# Designing a minibinder for a Burkholderiaceae integrase catalytic region

The target is the integrase catalytic region from Burkholderiaceae.

Target sequence: MKTRQLPRFEPVGVDEGRVLWKKYRGNVDVERMLLELAQARQTIEEIGRYFDSVRRVWEEENLGQLVAMEKIRLLLSEQHLRYRALAGLKPPPPDKDPDEPEPALVD

Starting binder sequence: SSEEEIAIEIAALREAIRIIREAIRSGSLKTPEDFMRVFSRVRSALARAKKRSYAKLFEPLKGGKPSLEAAKVFIGLLLVHLERLLEKAESR

Modelled complex:
């Protein structure tokens, strides 16, 4: 059958993710969800780097068009623009609470 | 000389593809370290062709060992790419 359609929502950018991490410190359910989000984003970005390496050589060697590679390129580009549109701000200044662990919510 | 260079390239591509296919068939790819051993062997096999573009394929590994998920994706992309390169080289 079909995967479920998600409702429309605003993406959680880097700055909002950091705010939510600080706001919900001590709530293990929210912390786990934010960490899962960060890990998923890091994995997608890592896959994108390997994909870009292969795509660059594919183009350099004039191997022609492969529909699957173009579709993957578009998916990765959409994810990157989504993160970039919300993460255009600089990282927040160093937190005055040095004991707080930094979640991996950035690229 | 040019024909010799093409033959070396074909041999390098065939060996690289063989290494990947055997690793997949044997079920030996369990950890990121297993993948790194295969990537190292593939890179060494491709080095015989002396083509800078082939070395560029492995540039992302300079940033460190990939996650298991990324390694699985990369080995698949690598196989498809090498097979297309072989087709092109064999048609020359």
């Amino acid at each position: 059958m079909k995967t479920r359609q998600l409702p429309r929502f605003e993406p959680v950018g880097v700055d909002e993710g950091r705010v939510l991490w600080k706001k919900y410190r001590g709530n293990v359910d929210v912390e786990r969800m934010l960490l899962e989000l960060a890990q998923a984003r890091q994995t997608i970005e890592e896959i994108g780097r390997y994909f870009d390496s292969v795509r660059r050589v594919w183009e350099e060697e004039n191997l022609g068009q492969l529909v699957a590679m173009e579709k993957i390129r578009l998916l990765l580009s959409e994810q990157h623009l989504r993160y970039r549109a919300l993460a255009g701000l600089k990282p927040p200044p160093p937190d005055k609470d040095p004991d707080e662990p930094e979640p991996a919510l950035v690229d | 000389s040019s024909e010799e260079e093409i033959a070396i390239e074909i041999a390098a591509l065939r060996e690289a593809i063989r290494i990947i296919r055997e690793a997949i068939r044997s079920g030996s790819l369990k950890t990121p370290e297993d993948f790194m051993r295969v990537f190292s062997r593939v890179r060494s096999a491709l080095a015989r062709a002396k083509k800078r573009s082939y070395a560029k394929l492995f540039e992302p590994l300079k940033g460190g060992k990939p996650s298991l998920e990324a390694a699985k994706v990369f080995i698949g992309l690598l196989l498809v790419h090498l097979e297309r390169l072989l087709e092109k080289a064999e048609s020359r």

Every structure and change in binding described here comes from a computational model, not from an experiment.

## The binder's loop and its flanking helices

Q: Would you keep or drop a design with the binder swaps L61W and S67Y?

A: Drop it; predicted binding suffers. The model cannot place the starting binder on the target with any certainty, and large aromatic rings at these two loop positions do not change that. With no reliable contacts to compare, neither swap can be singled out. The starting binder remains the parent sequence, the best so far and the base for the next swaps.

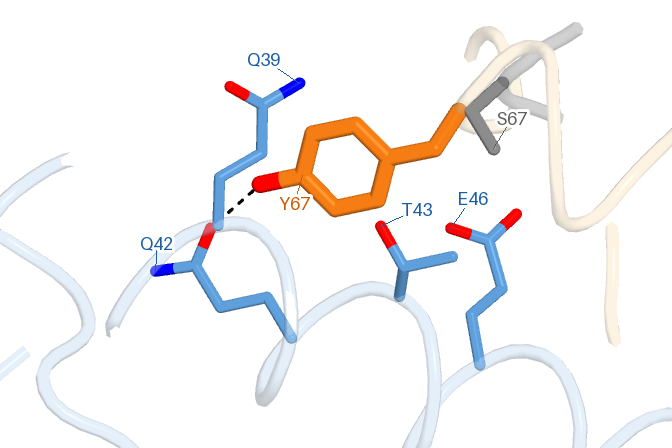
The S67Y swap with target Gln39, Gln42, Thr43 and Glu46; in close-ups, the old side chain is gray, the new one orange and target residues blue. Throughout, dashed lines are the polar contacts of just the one model drawn; the text counts only contacts that most of the models share.

Q: Should I prioritize L61F, L77Q and K88E together when choosing which binders to make?

A: No; computed binding falls. The design adds a ring to the loop, makes a hydrophobic position in helix 4 polar and reverses a charge farther along that helix. Its placement is still uncertain, so contacts cannot explain the decline.

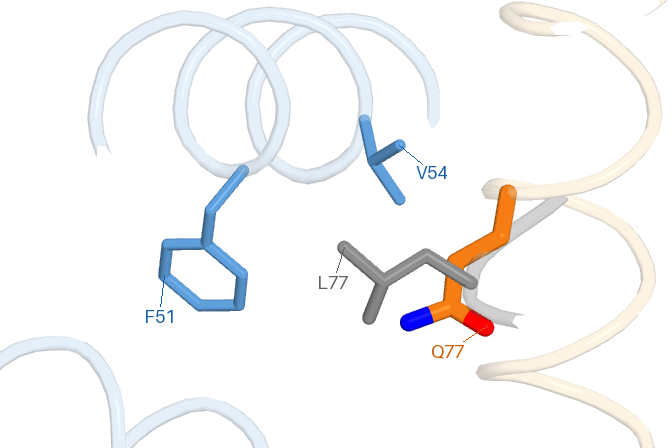
The L77Q swap with target Phe51 and Val54.

Q: Would a design with L57D, P60A and L61K bind better or worse than the parent sequence?

A: Worse, the model predicts. Leucines in helix 3 and the loop become charged, and the loop loses a rigid proline. Giving up hydrophobic surface could be costly, but without a dependable arrangement of the two proteins, that is a guess.

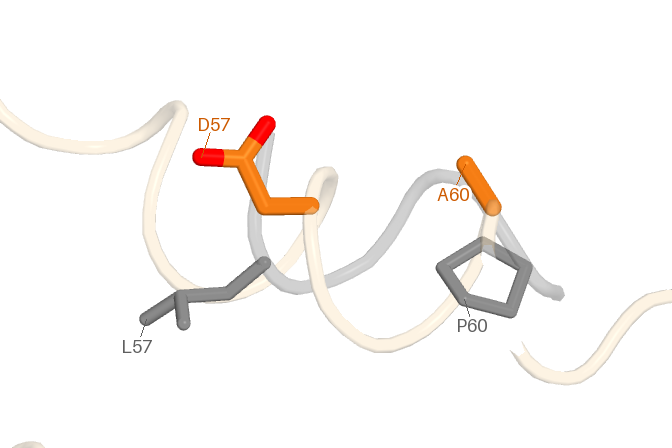
The L57D and P60A swaps, with the old binder laid onto the new pose and no target residue near enough to draw.

Q: Would you keep or drop the combination of P60G, S67K and A71L?

A: Keep it; predicted binding improves greatly, and the binder now takes up a definite position. In the loop, the backbone of Gly60 hydrogen-bonds to target Ser53. Lys67 lies along target Gln39, Gln42, Thr43 and Glu46, with a hydrogen bond to Gln42 and a backbone hydrogen bond to Glu46. In helix 4, Leu71 rests against target Tyr50.

A long, positively charged lysine suits a polar, acidic patch, and leucine offers an aromatic ring more hydrophobic surface than alanine does. This design alone cannot divide the credit. All three swaps enter the parent sequence.

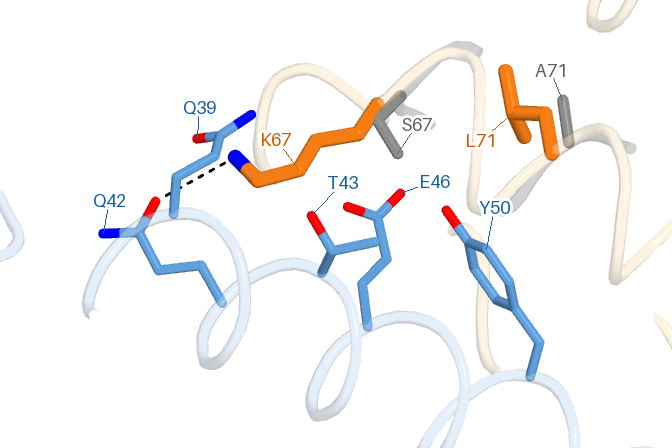
The S67K and A71L swaps with target Gln39, Gln42, Thr43, Glu46 and Tyr50.

Q: Should I prioritize G60P, which restores the loop's original proline?

A: No; modelled binding falls sharply. The backbone hydrogen bond from Gly60 to target Ser53 goes, along with any reliable placement of the binder. Lys67 and Leu71 are therefore not enough with proline here. Glycine probably lets the loop bend close to the target helix, whereas proline restricts the backbone and has no amide hydrogen to donate.

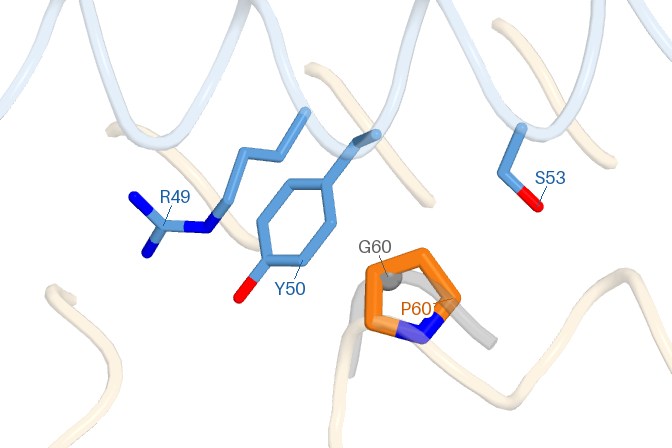
The G60P swap with target Arg49, Tyr50 and Ser53.

Q: Would a design with Y54F and L61F bind better or worse than the parent sequence?

A: Better, according to the prediction. Position 54, in helix 3, has no lasting contact with the target as either tyrosine or phenylalanine. In the loop, Phe61 takes over from leucine against target Tyr50.

Nearby, binder Leu57 replaces Gly60 as the backbone partner of target Ser53, binder Lys62 meets target Arg49, and binder Leu77 reaches target Val54. The gain may come from this resettling, and neither swap can claim it alone. Both are carried forward.

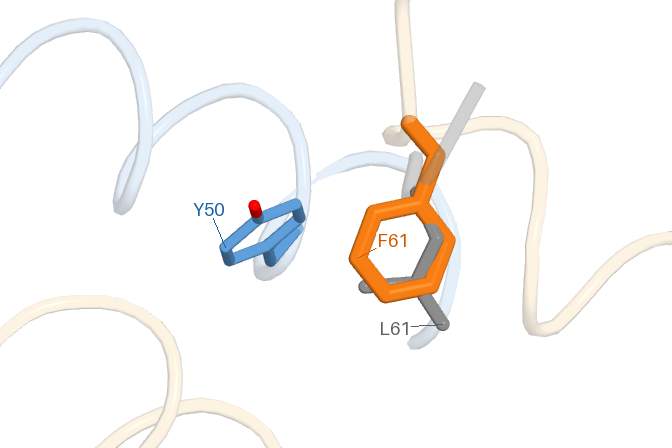
The L61F swap with target Tyr50.

Q: Would you keep or drop a design with P66N and R84K?

A: Drop it; predicted binding suffers badly. Loop residue Pro66 only grazes target Glu46 and Tyr50, while Asn66 makes a backbone hydrogen bond to Glu46. In helix 4, Arg84 lies against target Trp58 and Leu63 and hydrogen-bonds to the Leu63 backbone. Lysine keeps the packing but loses that bond.

Binder Gly60 also shifts its hydrogen bond from target Arg49 to Ser53, and binder Lys62 leaves Arg49. A looser loop, the loss of arginine's longer reach, or both could be responsible.

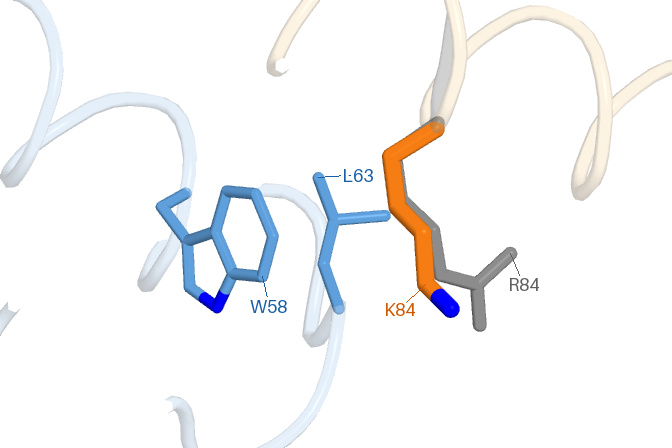
The R84K swap with target Trp58 and Leu63.

Q: Should I prioritize K51A, G60I and V73A together?

A: No; computed binding drops steeply, and the model no longer settles on a placement. In the parent sequence, binder loop residue Lys51 forms a salt bridge with target Glu61, the Gly60 backbone bonds to target Arg49, and Val73 in helix 4 touches target Ile47. The swaps remove a charge, put a branched side chain into the loop and shrink a hydrophobic contact. Trouble at position 60 would agree with G60P, but any of the three could contribute.

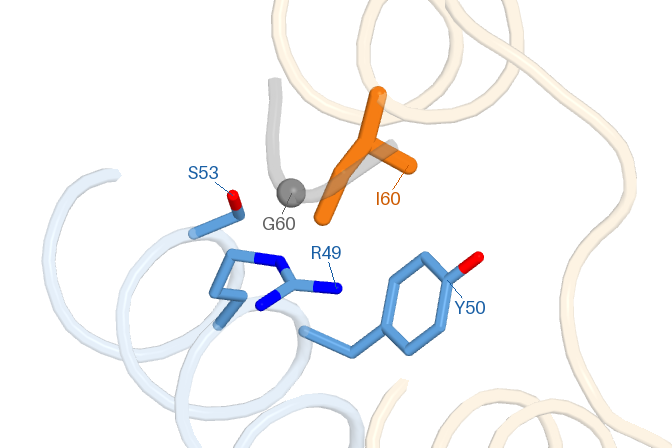
The G60I swap with target Arg49, Tyr50 and Ser53.

Q: Would the F61M design bind better or worse than the parent sequence?

A: Neither; predicted binding is about the same. Methionine covers target Tyr50 as phenylalanine does, so this loop position seems to need hydrophobic bulk more than a ring. Binder Gly60 moves its backbone hydrogen bond from target Arg49 to Ser53, displacing binder Leu57, at no evident cost. Phe61 stays.

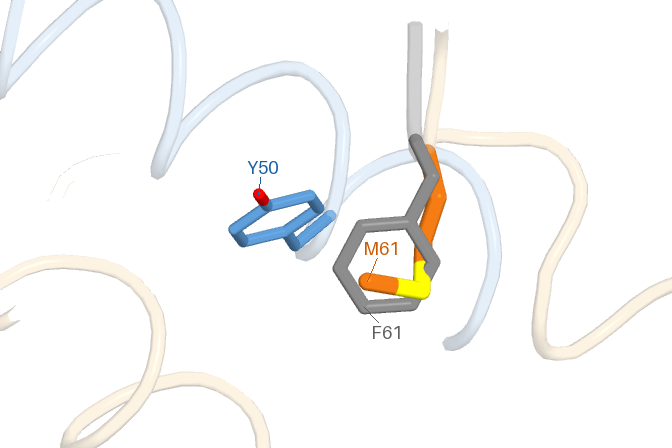
The F61M swap with target Tyr50.

## The middle of the binder's helix 4

Q: Would you keep or drop the L77F design?

A: Either way; modelled binding hardly shifts. Leu77 sits against target Phe51 and Val54, and phenylalanine holds those contacts while extending to Ile47. This hydrophobic patch apparently has room for a larger side chain without rewarding it. The parent sequence retains leucine.

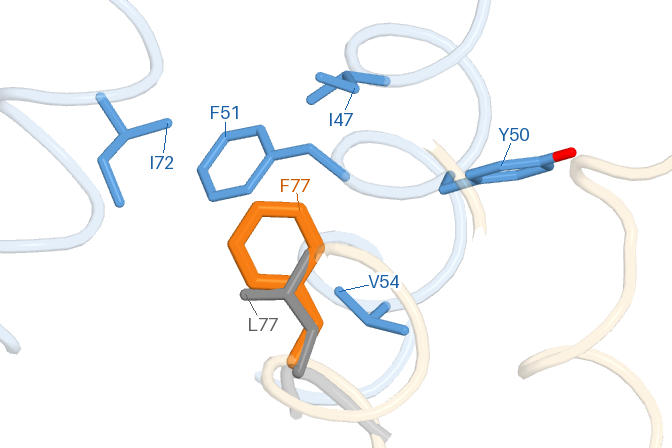
The L77F swap with target Ile47, Tyr50, Phe51, Val54 and Ile72.

Q: Should I prioritize L77I?

A: No; predicted binding falls. Isoleucine touches the same target residues as leucine, Phe51 and Val54. One turn along the helix, though, binder His81 loses its hydrogen bond to the Val54 backbone and picks up contact with target Val57. Isoleucine branches next to the backbone, unlike leucine and phenylalanine, which may alter how the helices fit together.

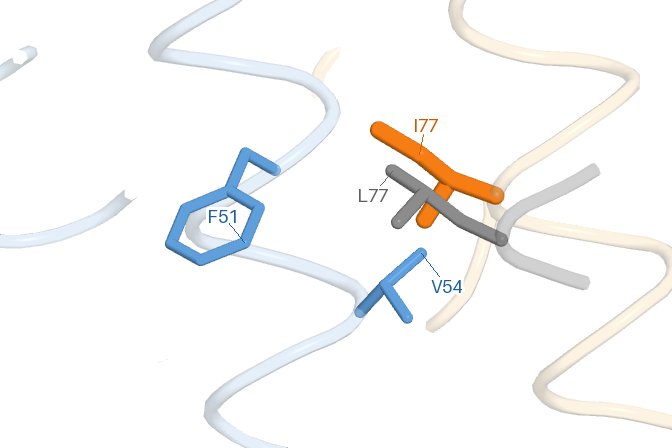
The L77I swap with target Phe51 and Val54.

Q: Would the H81L design bind better or worse than the parent sequence?

A: Better, by the model's estimate. His81 hydrogen-bonds to the backbone of target Val54 and touches Val54, Trp58 and Met69. Leucine gives up the bond and Met69, and nestles among Val54, Val57 and Trp58. These surroundings are hydrophobic, so burying leucine probably costs less than burying a polar histidine.

Elsewhere, binder Ser53 meets target Glu60, Gly60 regains its bond to target Ser53, and Leu77 slips off target Val54. Binder Glu9 also comes near the like-charged target Glu61, without cancelling the gain. Leu81 joins the parent sequence.

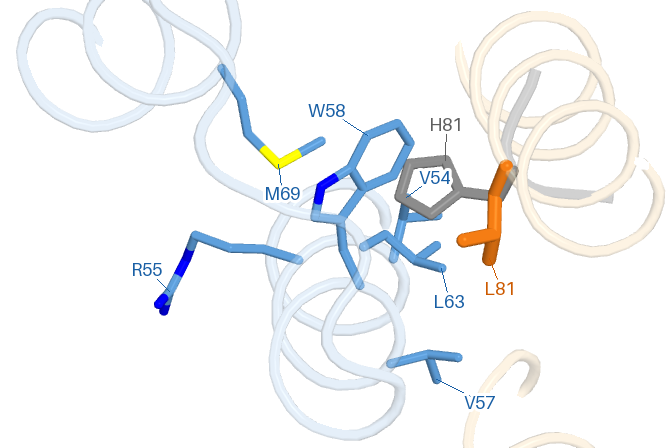
The H81L swap with target Val54, Arg55, Val57, Trp58, Leu63 and Met69.

## Where the loop meets helix 4

Q: Would you keep or drop the A70T design?

A: Drop it; computed binding suffers. Ala70, early in helix 4, fits against target Glu46 and Tyr50. Threonine adds a hydrogen bond to Glu46 and contact with Ile47, but binder Lys67 loses its hydrogen bonds to target Gln39 and Gln42. Gly60 also trades its bond to target Arg49 for one to Tyr50. The extra bulk seems to nudge the neighbouring loop out of place.

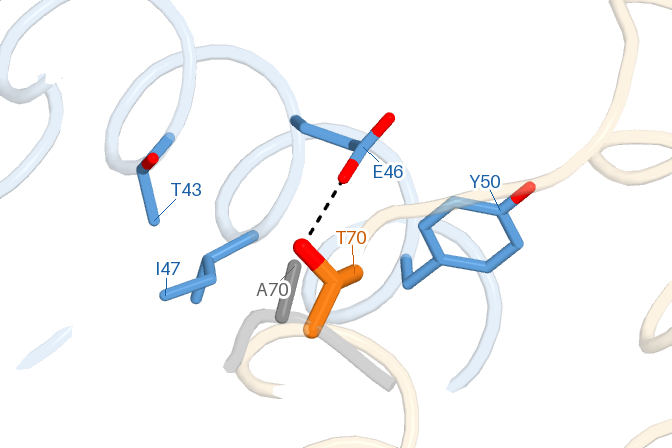
The A70T swap with target Thr43, Glu46, Ile47 and Tyr50.

Q: Should I prioritize A70N?

A: No; binding is again expected to fall. Like threonine, asparagine hydrogen-bonds to target Glu46 and adds Ile47 to alanine's contacts. Again binder Lys67 loses its bonds to target Gln39 and Gln42. Asparagine does not branch beside the backbone, so size or polarity is the likelier shared problem. A new hydrogen bond can cost more than it brings if it disturbs existing ones.

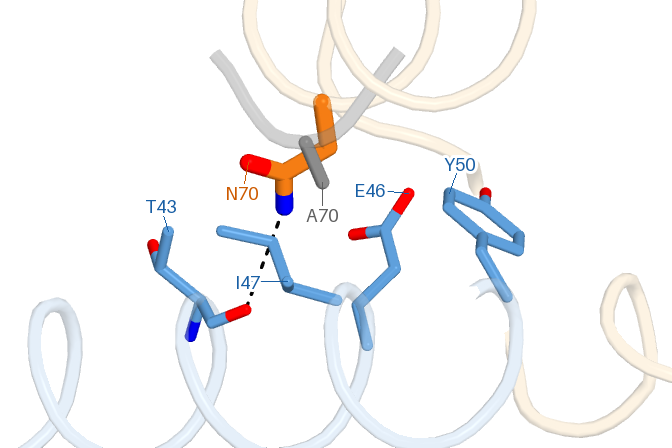
The A70N swap with target Thr43, Glu46, Ile47 and Tyr50.

Q: Would a design with F61L and E69P bind better or worse than the parent sequence?

A: Neither; the prediction is about level. Leu61 maintains the contact with target Tyr50, and position 69 only brushes target Thr43 as either glutamate or proline. Proline is often tolerated at the start of a helix, where this one sits. Binder Leu77 regains target Val54, while binder Ser53 and Gly60 lose some contacts.

Together with F61M, this suggests that Phe61 alone may not explain the earlier gain from Y54F and L61F. The parent sequence is unchanged.

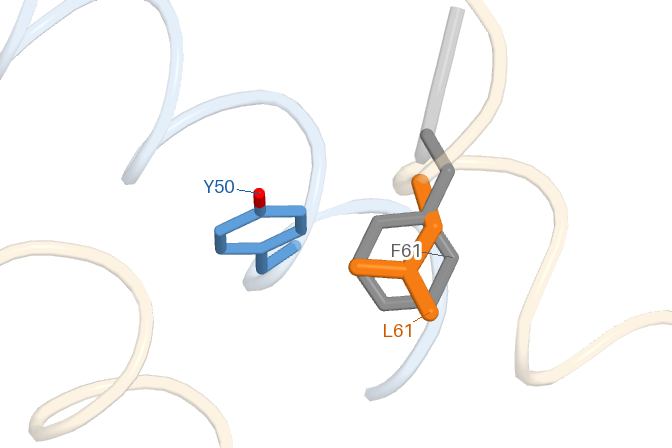
The F61L swap with target Tyr50.

Q: Would you keep or drop a design with K62R and A70Q?

A: Drop it; predicted binding suffers greatly. Loop residue Lys62 has only a glancing contact with target Arg49, and arginine makes no consistent contact. Gln70 hydrogen-bonds to target Glu46 and still touches Tyr50, but loses alanine's close fit against Glu46. Binder Lys67 loses its bond to target Gln42, and Gly60 its bond to target Arg49. This resembles the other swaps at position 70, although K62R may share in the damage.

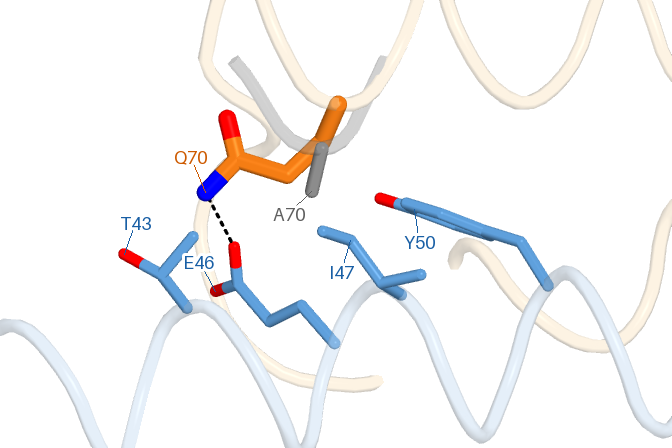
The A70Q swap with target Thr43, Glu46, Ile47 and Tyr50.

## The whole interface

The best design overall carries Y54F, P60G, L61F, S67K, A71L and H81L. It has a confidently modelled interface and is predicted to bind far better than the starting binder.

Final binder sequence: SSEEEIAIEIAALREAIRIIREAIRSGSLKTPEDFMRVFSRVRSALARAKKRSFAKLFEGFKGGKPKLEALKVFIGLLLVLLERLLEKAESR

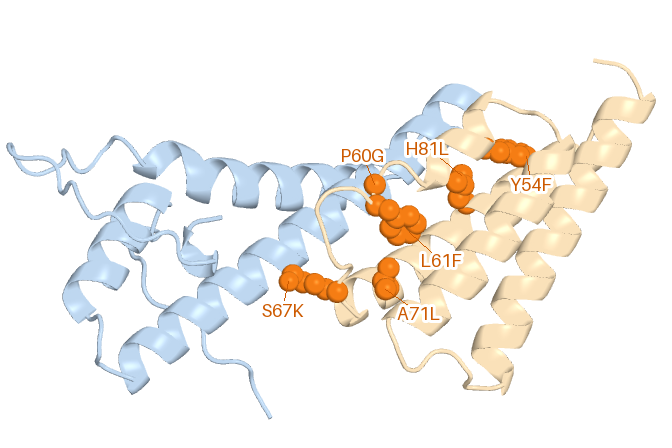
The final complex, with the target pale blue, the binder pale orange and side chains that differ from the start as orange spheres.

The predictions favor a binder that covers the hydrophobic face of the target helix. Binder Phe61, Leu71 and Phe74 surround target Tyr50, Val73 meets target Ile47, Leu77 meets target Phe51, and Leu81 fits among target Val54, Val57 and Trp58. Methionine and probably leucine also serve at position 61, and phenylalanine at 77. At 81, leucine is preferred to histidine.

Polar contacts frame this face. Binder Lys67 engages target Gln39, Gln42 and Glu46 at one end. At the other, binder Lys51 and Lys56 form salt bridges with target Glu61 and Glu60, while binder Arg84 and Lys88 hydrogen-bond to the target backbone from Glu61 to Leu63. These roles rest mainly on modelled contacts, since none of these residues is swapped alone.

Two binder positions appear to need very little side chain: Gly60, whose backbone bonds to target Arg49 and Ser53, and Ala70, which fits against target Glu46 and Tyr50. The predictions favor avoiding proline and probably bulk at 60, larger polar residues at 70 and isoleucine at 77, even where a swap adds a contact of its own.